The target is an HTH cro/C1-type domain-containing protein from an unclassified Desulfovibrio.

Target sequence: MDPNLNSAFDILRDKLGTHGAAASYLGMTRDHYCALRNGRAHIPKRTAELIVLKAKAVASQEQSVSNSSDSLEEA

Starting minibinder: SLTFKGAYLEIMPDEGETMLMLAVVLVSPKGKPYRYYRRVKDPNLSLEEIQRLGRENLEAAREFYADDID

Predicted starting complex, target first:
Amino acid sequence: MDPNLNSAFDILRDKLGTHGAAASYLGMTRDHYCALRNGRAHIPKRTAELIVLKAKAVASQEQSVSNSSDSLEEA
Amino acid sequence: SLTFKGAYLEIMPDEGETMLMLAVVLVSPKGKPYRYYRRVKDPNLSLEEIQRLGRENLEAAREFYADDID
């Protein structure tokens, strides 16, 4: 298993609270996501890239408290 | 599109738990095998029931892998 992918799984769980929430965020079932995390199912290249990208996105969103990200971007 | 090749039950560990999984085996037009997993509760499913459950998950498996086989 790619170390970057393992880190992405951990980040998603940590930021979203559960593996189930992570699966929903990625658009897949919890059950199949479990199989991907356990290395039992092939992870398509696009899926692996999506998982890493989404993990980076949620890690960045941690700062949303101070940014009011839904507000005007003008400062 | 992916075609159904067969299904079987598999034991899968996850975070200290043991889960019973339905492994759905599909094949791409290029001949590449894919596996799609769903949890099941009954270890005593008949072979016929396992195949039926496998076919019921064909659409979900196709959706999941769609980007990979196009």

Every structure and verdict here is a computer model's reading of the interface, not a laboratory measurement.

## Variant 1

Binder Arg35 grazes target His32, Arg40 and Ala41, while Leu58 has no steady contact. What do Arg35 to Pro and Leu58 to Val do?

Prediction: The variant binds worse, with no reliable pose. Proline may disturb the strand holding position 35, though the mutations cannot be judged separately.

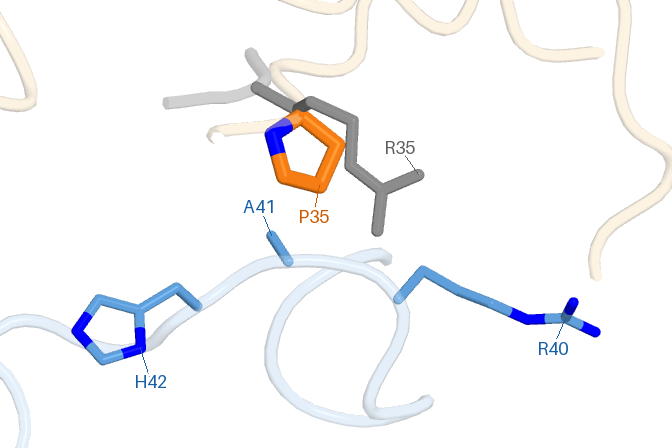
Arg35 to Pro near target Arg40, Ala41 and His42, with the old side chain gray, the new orange and the target blue. The close-ups each come from a single predicted structure, whose polar contacts are dashed; the description keeps to bonds found in a majority of the models.

## Variant 2

In a binder loop, Asp68 rests against target Pro44. Does Asp68 to Phe suit that spot?

Prediction: The calculation strongly disfavors it and finds no convincing placement. Aromatic rings often pack well on proline, but this one may be too bulky here.

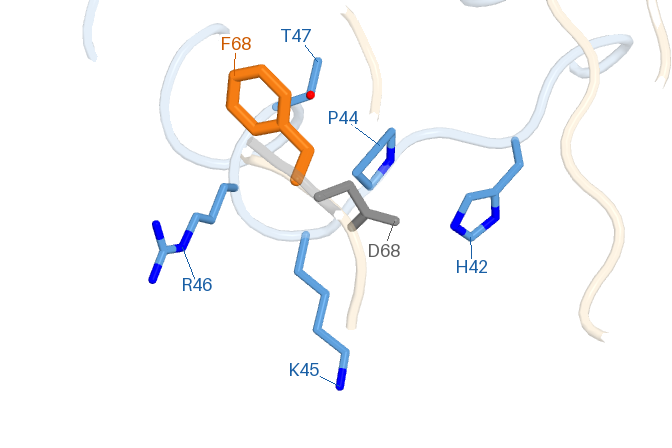
Asp68 to Phe near target His42, Pro44 and Arg46.

## Variant 3

Binder Tyr34 packs against target His42, and Asp67 brushes target Arg46. What follows from Tyr34 to Asn with Asp67 to Tyr?

Prediction: Computed affinity is about level, so the incumbent, the best design so far, stays. Both new residues only graze those same partners, and binder Met12 leaves target Asn38. These contacts may matter little.

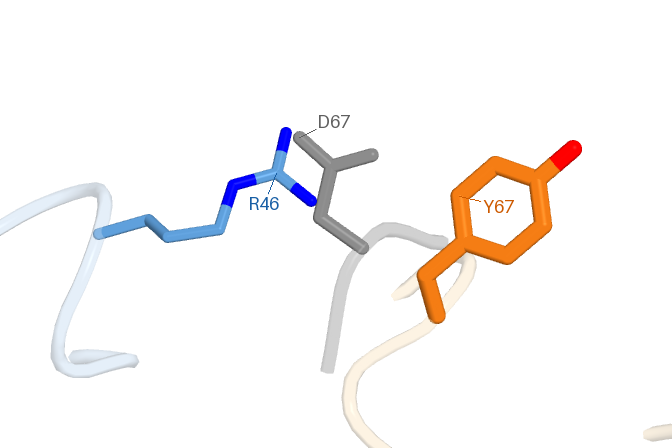
Asp67 to Tyr beside target Arg46, with the old binder overlaid on the new pose.

## Variant 4

Binder Glu48, in the helix, has no steady contact, and Asp68 lies on target Pro44. How does Glu48 to Ala with Asp68 to Ile fare?

Prediction: It comes out ahead and becomes the incumbent. Ala48 stays clear, and Ile68 merely skims target His42. Binder Arg39 gains packing on target Asp31, while Met12 loses target Asn38. These shifts offer no clear explanation.

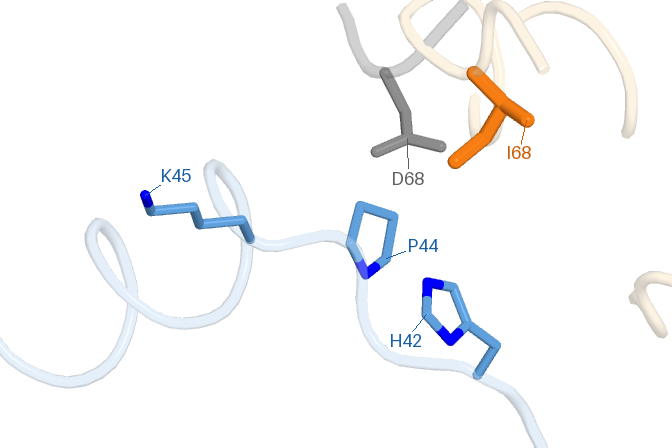
Asp68 to Ile near target His42, Pro44 and Lys45.

## Variant 5

Binder Asp14 and Met19 both touch target Cys34, and Asp14 forms a salt bridge with target Arg37. Binder Phe64 covers target His32, Leu36, Pro44 and Thr47. What about Asp14 to Tyr, Met19 to Ile and Phe64 to Met?

Prediction: Expected affinity is far lower, and the pose is uncertain. Removing a charge pair and a broad aromatic face could each be costly.

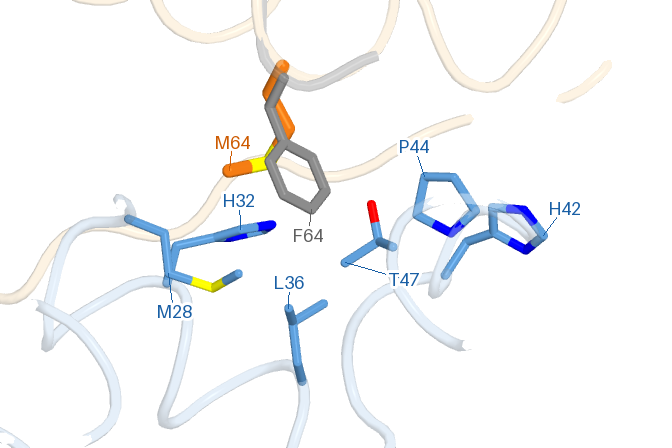
Phe64 to Met, overlaid on the earlier pose, among target His32, Leu36, Pro44 and Thr47.

## Variant 6

Binder Tyr34 packs on target His42, Ile68 skims it, and Ile69 has no steady partner. Where do Tyr34 to Asn, Ile68 to Asp and Ile69 to Pro lead?

Prediction: The calculation favors this variant, and all three mutations carry forward. Asn34 packs on target His42, the restored Asp68 hydrogen bonds to His42 and meets Pro44, and Pro69 stays clear. Binder Lys32 gains a hydrogen bond to target His42, and Ile11 and Arg35 each gain one to target Arg40, though Phe64 loses target Thr47. The richer polar network probably helps, but no single mutation earns the credit.

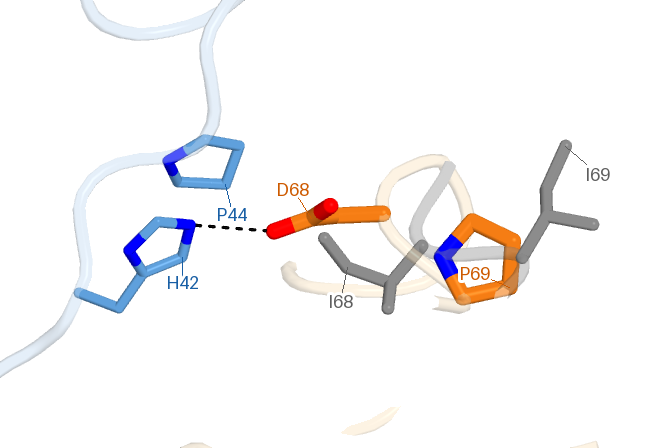
Ile68 to Asp and Ile69 to Pro near target His42 and Pro44.

## Variant 7

Binder Met12 nestles against target Cys34, Ala35 and Arg40, while Arg38 makes a salt bridge with target Asp31. What happens with Met12 to Trp and Arg38 to Lys?

Prediction: The variant falls far behind, without a trustworthy pose. Lysine keeps the charge, so suspicion rests more on rigid tryptophan crowding a site that flexible methionine fits.

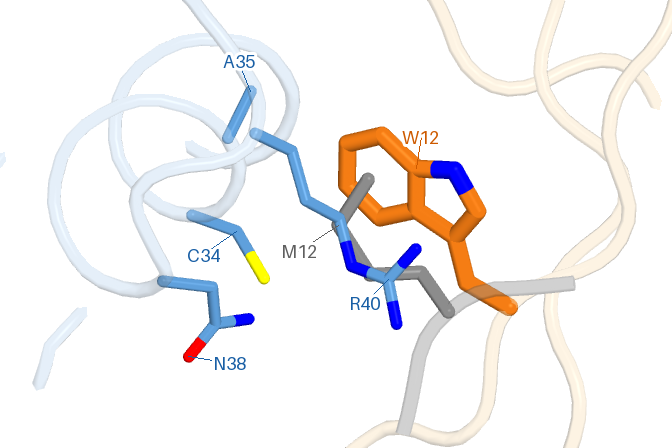
Met12 to Trp beside target Cys34, Ala35, Asn38 and Arg40.

## Variant 8

Binder Pro13 lightly touches target Asn38 and Arg40, and Arg38 still pairs with target Asp31. What if Arg38 to Lys comes with Pro13 to Ser?

Prediction: Modelled affinity is higher, making this the incumbent. Ser13 grazes target Asn38, Lys38 only grazes target Asp31, and binder Asn34 loses its packing on target His42. The contacts do not explain the gain, but lysine's acceptance here points further toward Trp12 as the previous variant's problem.

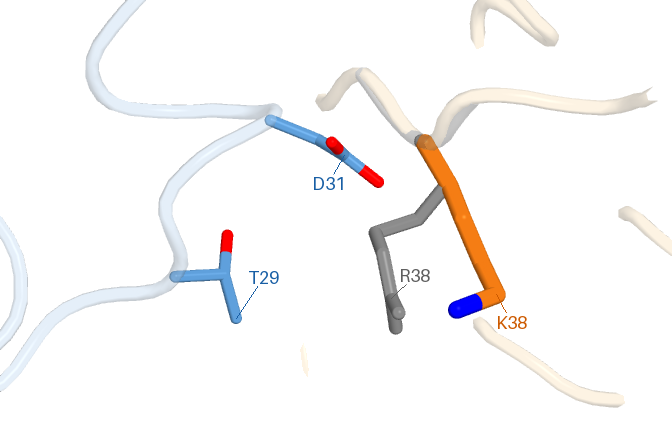
Arg38 to Lys near target Thr29 and Asp31.

## Variant 9

Binder Met12 sits on target Cys34, Ala35 and Arg40. Binder Tyr65 packs on target His32, His42 and Pro44, hydrogen bonding to His32 and the His42 backbone. How do Met12 to Gln and Tyr65 to Asn compare?

Prediction: They are heavily disfavored, and no dependable pose emerges. Glutamine is more polar than methionine, and asparagine lacks tyrosine's ring and reach, so both sites may suffer.

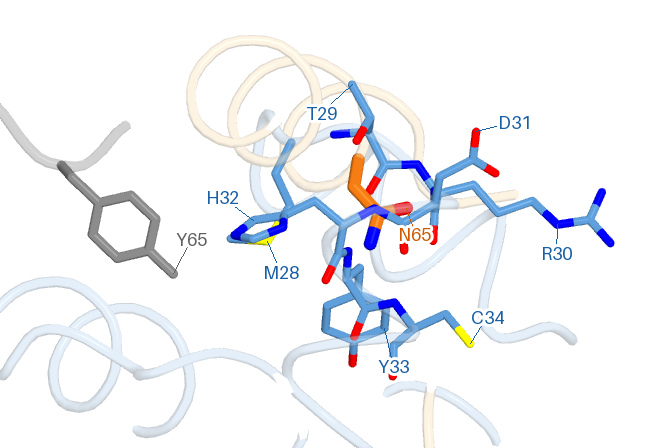
Tyr65 to Asn, overlaid on the earlier pose, with target Met28 through Cys34.

## Variant 10

Binder Tyr37 lies against target Ala35, Arg40 and Ala41, its backbone bonded to target His32. Binder Tyr65 links target His32 and His42. What comes of Tyr37 to Trp and Tyr65 to Leu?

Prediction: The variant is expected to bind much worse, its placement unresolved. Leucine cannot supply tyrosine's side-chain hydrogen bonds, and tryptophan may overfill its site.

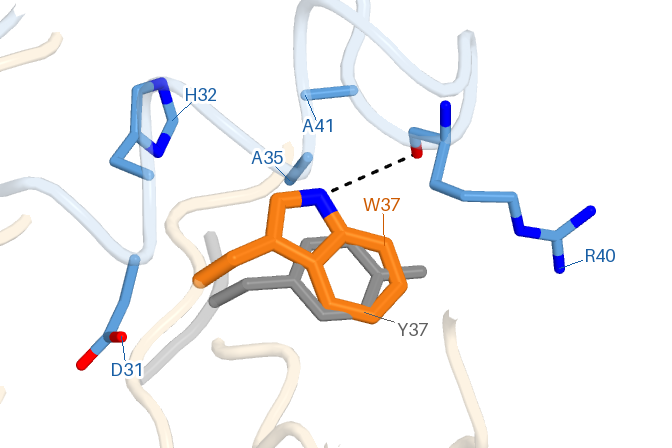
Tyr37 to Trp among target His32, Ala35, Arg40 and Ala41.

## Variant 11

Binder Met19 touches target Cys34, Tyr36 touches target His32, and Tyr65 bonds to both His32 and His42. What results from Met19 to Ser, Tyr36 to Phe and Tyr65 to Gln?

Prediction: Computed affinity drops steeply, again without a credible pose. Tyr65 probably matters for both its ring and its hydroxyl, although every replacement has come with other mutations.

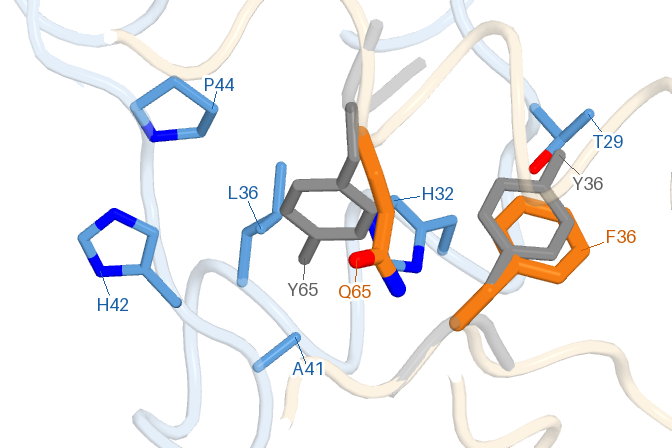
Tyr65 to Gln and Tyr36 to Phe, overlaid on the earlier pose, near target His32, His42 and Pro44.

## Variant 12

Binder Arg35 hydrogen bonds to the backbone of target Arg40. What does reversing its charge, Arg35 to Glu, do?

Prediction: The variant lands far behind. Glu35 only brushes target His32, Arg40, Ala41 and His42. Binder Lys32 loses its bond to target His42, and Phe64 slips off target Leu36. An acid might seem a natural partner for Arg40, but the useful contact appears to be with its backbone, to which glutamate's side chain cannot donate a hydrogen bond.

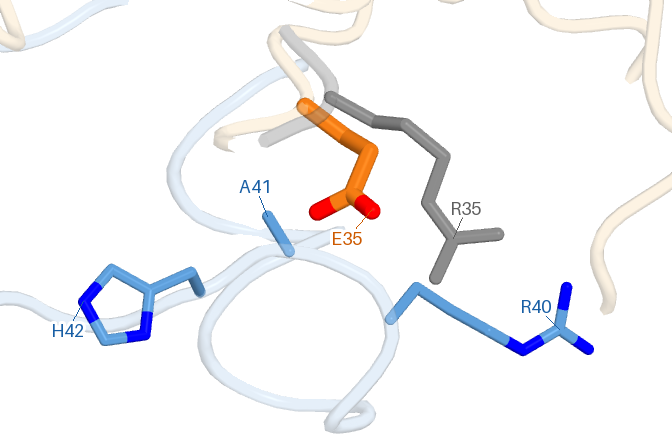
Arg35 to Glu beside target Arg40, Ala41 and His42.

## Variant 13

Binder Pro33 sits in a strand and has no steady target contact. Does Pro33 to Glu matter?

Prediction: It is predicted to bind better and becomes the incumbent. Glu33 also stays off the target, but neighboring Asn34 regains its packing on target His42. The effect is presumably indirect, perhaps because removing proline lets the strand settle differently.

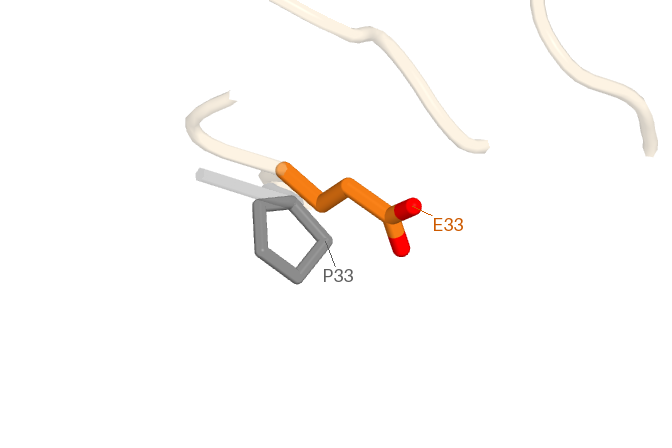
Pro33 to Glu, with no target residue close enough to draw.

## Variant 14

Binder Glu15 forms a salt bridge with target Arg13 and a hydrogen bond with target His19. Binder Asn34 packs on target His42, and Lys38 skims target Asp31. How do Glu15 to Leu, Asn34 to Met and Lys38 to Tyr fare?

Prediction: The calculation strongly disfavors them and yields no reliable pose. Leucine can make neither of Glu15's polar contacts, a plausible cause, though the other mutations may contribute.

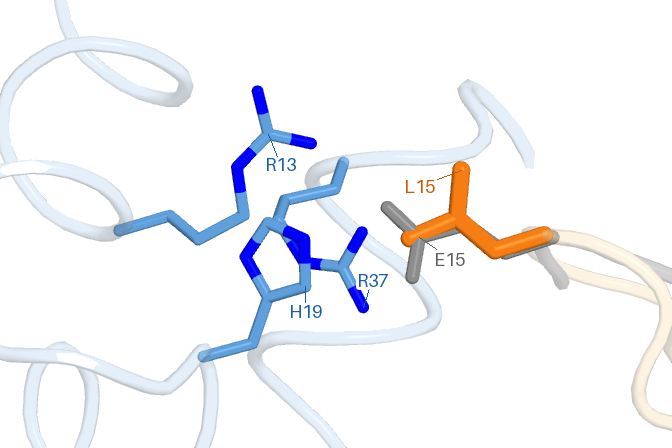
Glu15 to Leu, overlaid on the earlier pose, near target Arg13, His19 and Arg37.

## Variant 15

Binder Arg35 bonds to the backbone of target Arg40, close to that residue's like charge. Binder Asp68 bonds to target His42 and touches Pro44. What do Arg35 to Phe and Asp68 to Met bring?

Prediction: Modelled affinity is much lower. Phe35 just grazes target His32, Arg40 and Ala41, while Met68 keeps only Pro44. Binder Lys32 and Asn34 lose their contacts with target His42, and Asp14 its packing on target Asn38. The lost hydrogen bonds seem to outweigh any relief from repulsion.

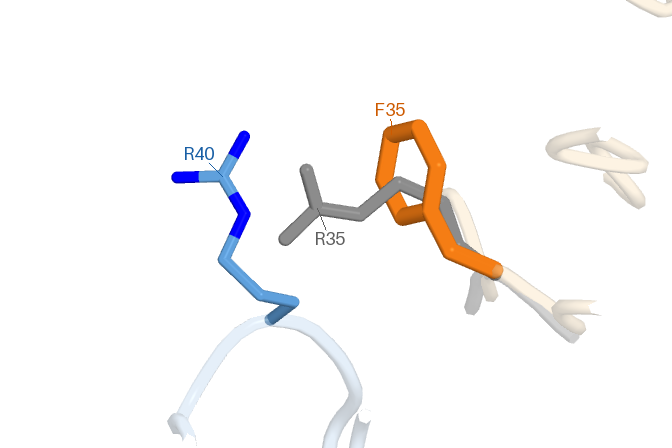
Arg35 to Phe beside target Arg40.

## Variant 16

Binder Glu10 makes a salt bridge with target Arg40, whose backbone binder Arg35 holds. What follows from Glu10 to Val and Arg35 to Pro?

Prediction: The variant trails by a wide margin, with no convincing placement. Neither new side chain can make the old bond, which probably weakens the hold on Arg40 from both directions.

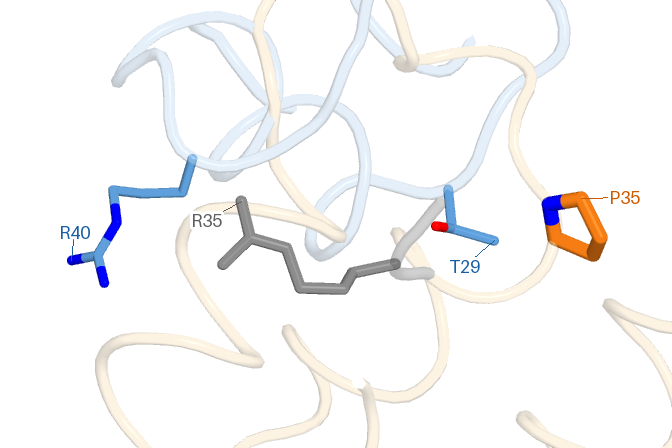
Arg35 to Pro, overlaid on the earlier pose, with target Thr29 and Arg40.

## Variant 17

Binder Lys38 makes only glancing contact with target Asp31. What does the reversion Lys38 to Arg do?

Prediction: It comes out behind, so lysine stays. Yet Arg38 restores the salt bridge to target Asp31, and binder Asp67 gains another with target Arg46. The contacts do not explain the loss, though exposed charge pairs often add little because they must compete with water.

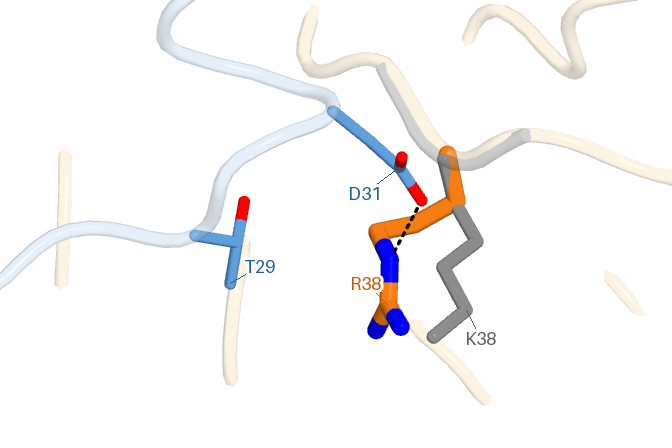
Lys38 to Arg near target Thr29 and Asp31.

## What the target wants

The best design is variant 13, predicted to bind far better than the start, with a confidently modelled interface. It carries Pro13 to Ser, Pro33 to Glu, Tyr34 to Asn, Arg38 to Lys, Glu48 to Ala and Ile69 to Pro.

Final sequence: SLTFKGAYLEIMSDEGETMLMLAVVLVSPKGKENRYYKRVKDPNLSLAEIQRLGRENLEAAREFYADDPD

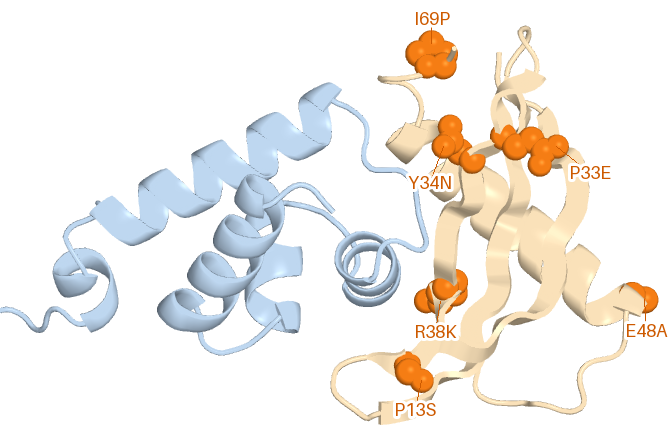
The final complex, target pale blue and binder pale orange, with changed side chains as orange spheres.

The predictions favor keeping the original core contacts and adjusting their surroundings. Binder Phe64 and Tyr65 set aromatic rings against target His32 and Pro44, Tyr36 and Tyr37 flank His32, and flexible, nonpolar Met12 and Met19 cover target Cys34. Acids at binder positions 10, 14 and 15 meet target Arg40, Arg37 and Arg13, respectively. Most of these were changed only in combination, so their individual importance is inferred.

Single mutations give firmer evidence. The calculation prefers arginine to glutamate at binder position 35, where it bonds to the target Arg40 backbone, and aspartate to phenylalanine at 68, beside target His42 and Pro44. It also prefers glutamate to proline at 33 and lysine to arginine at 38.

The predictions argue against replacing Arg35 or Tyr65, putting bulky rings at 12 or 68, and assuming that another salt bridge means tighter binding.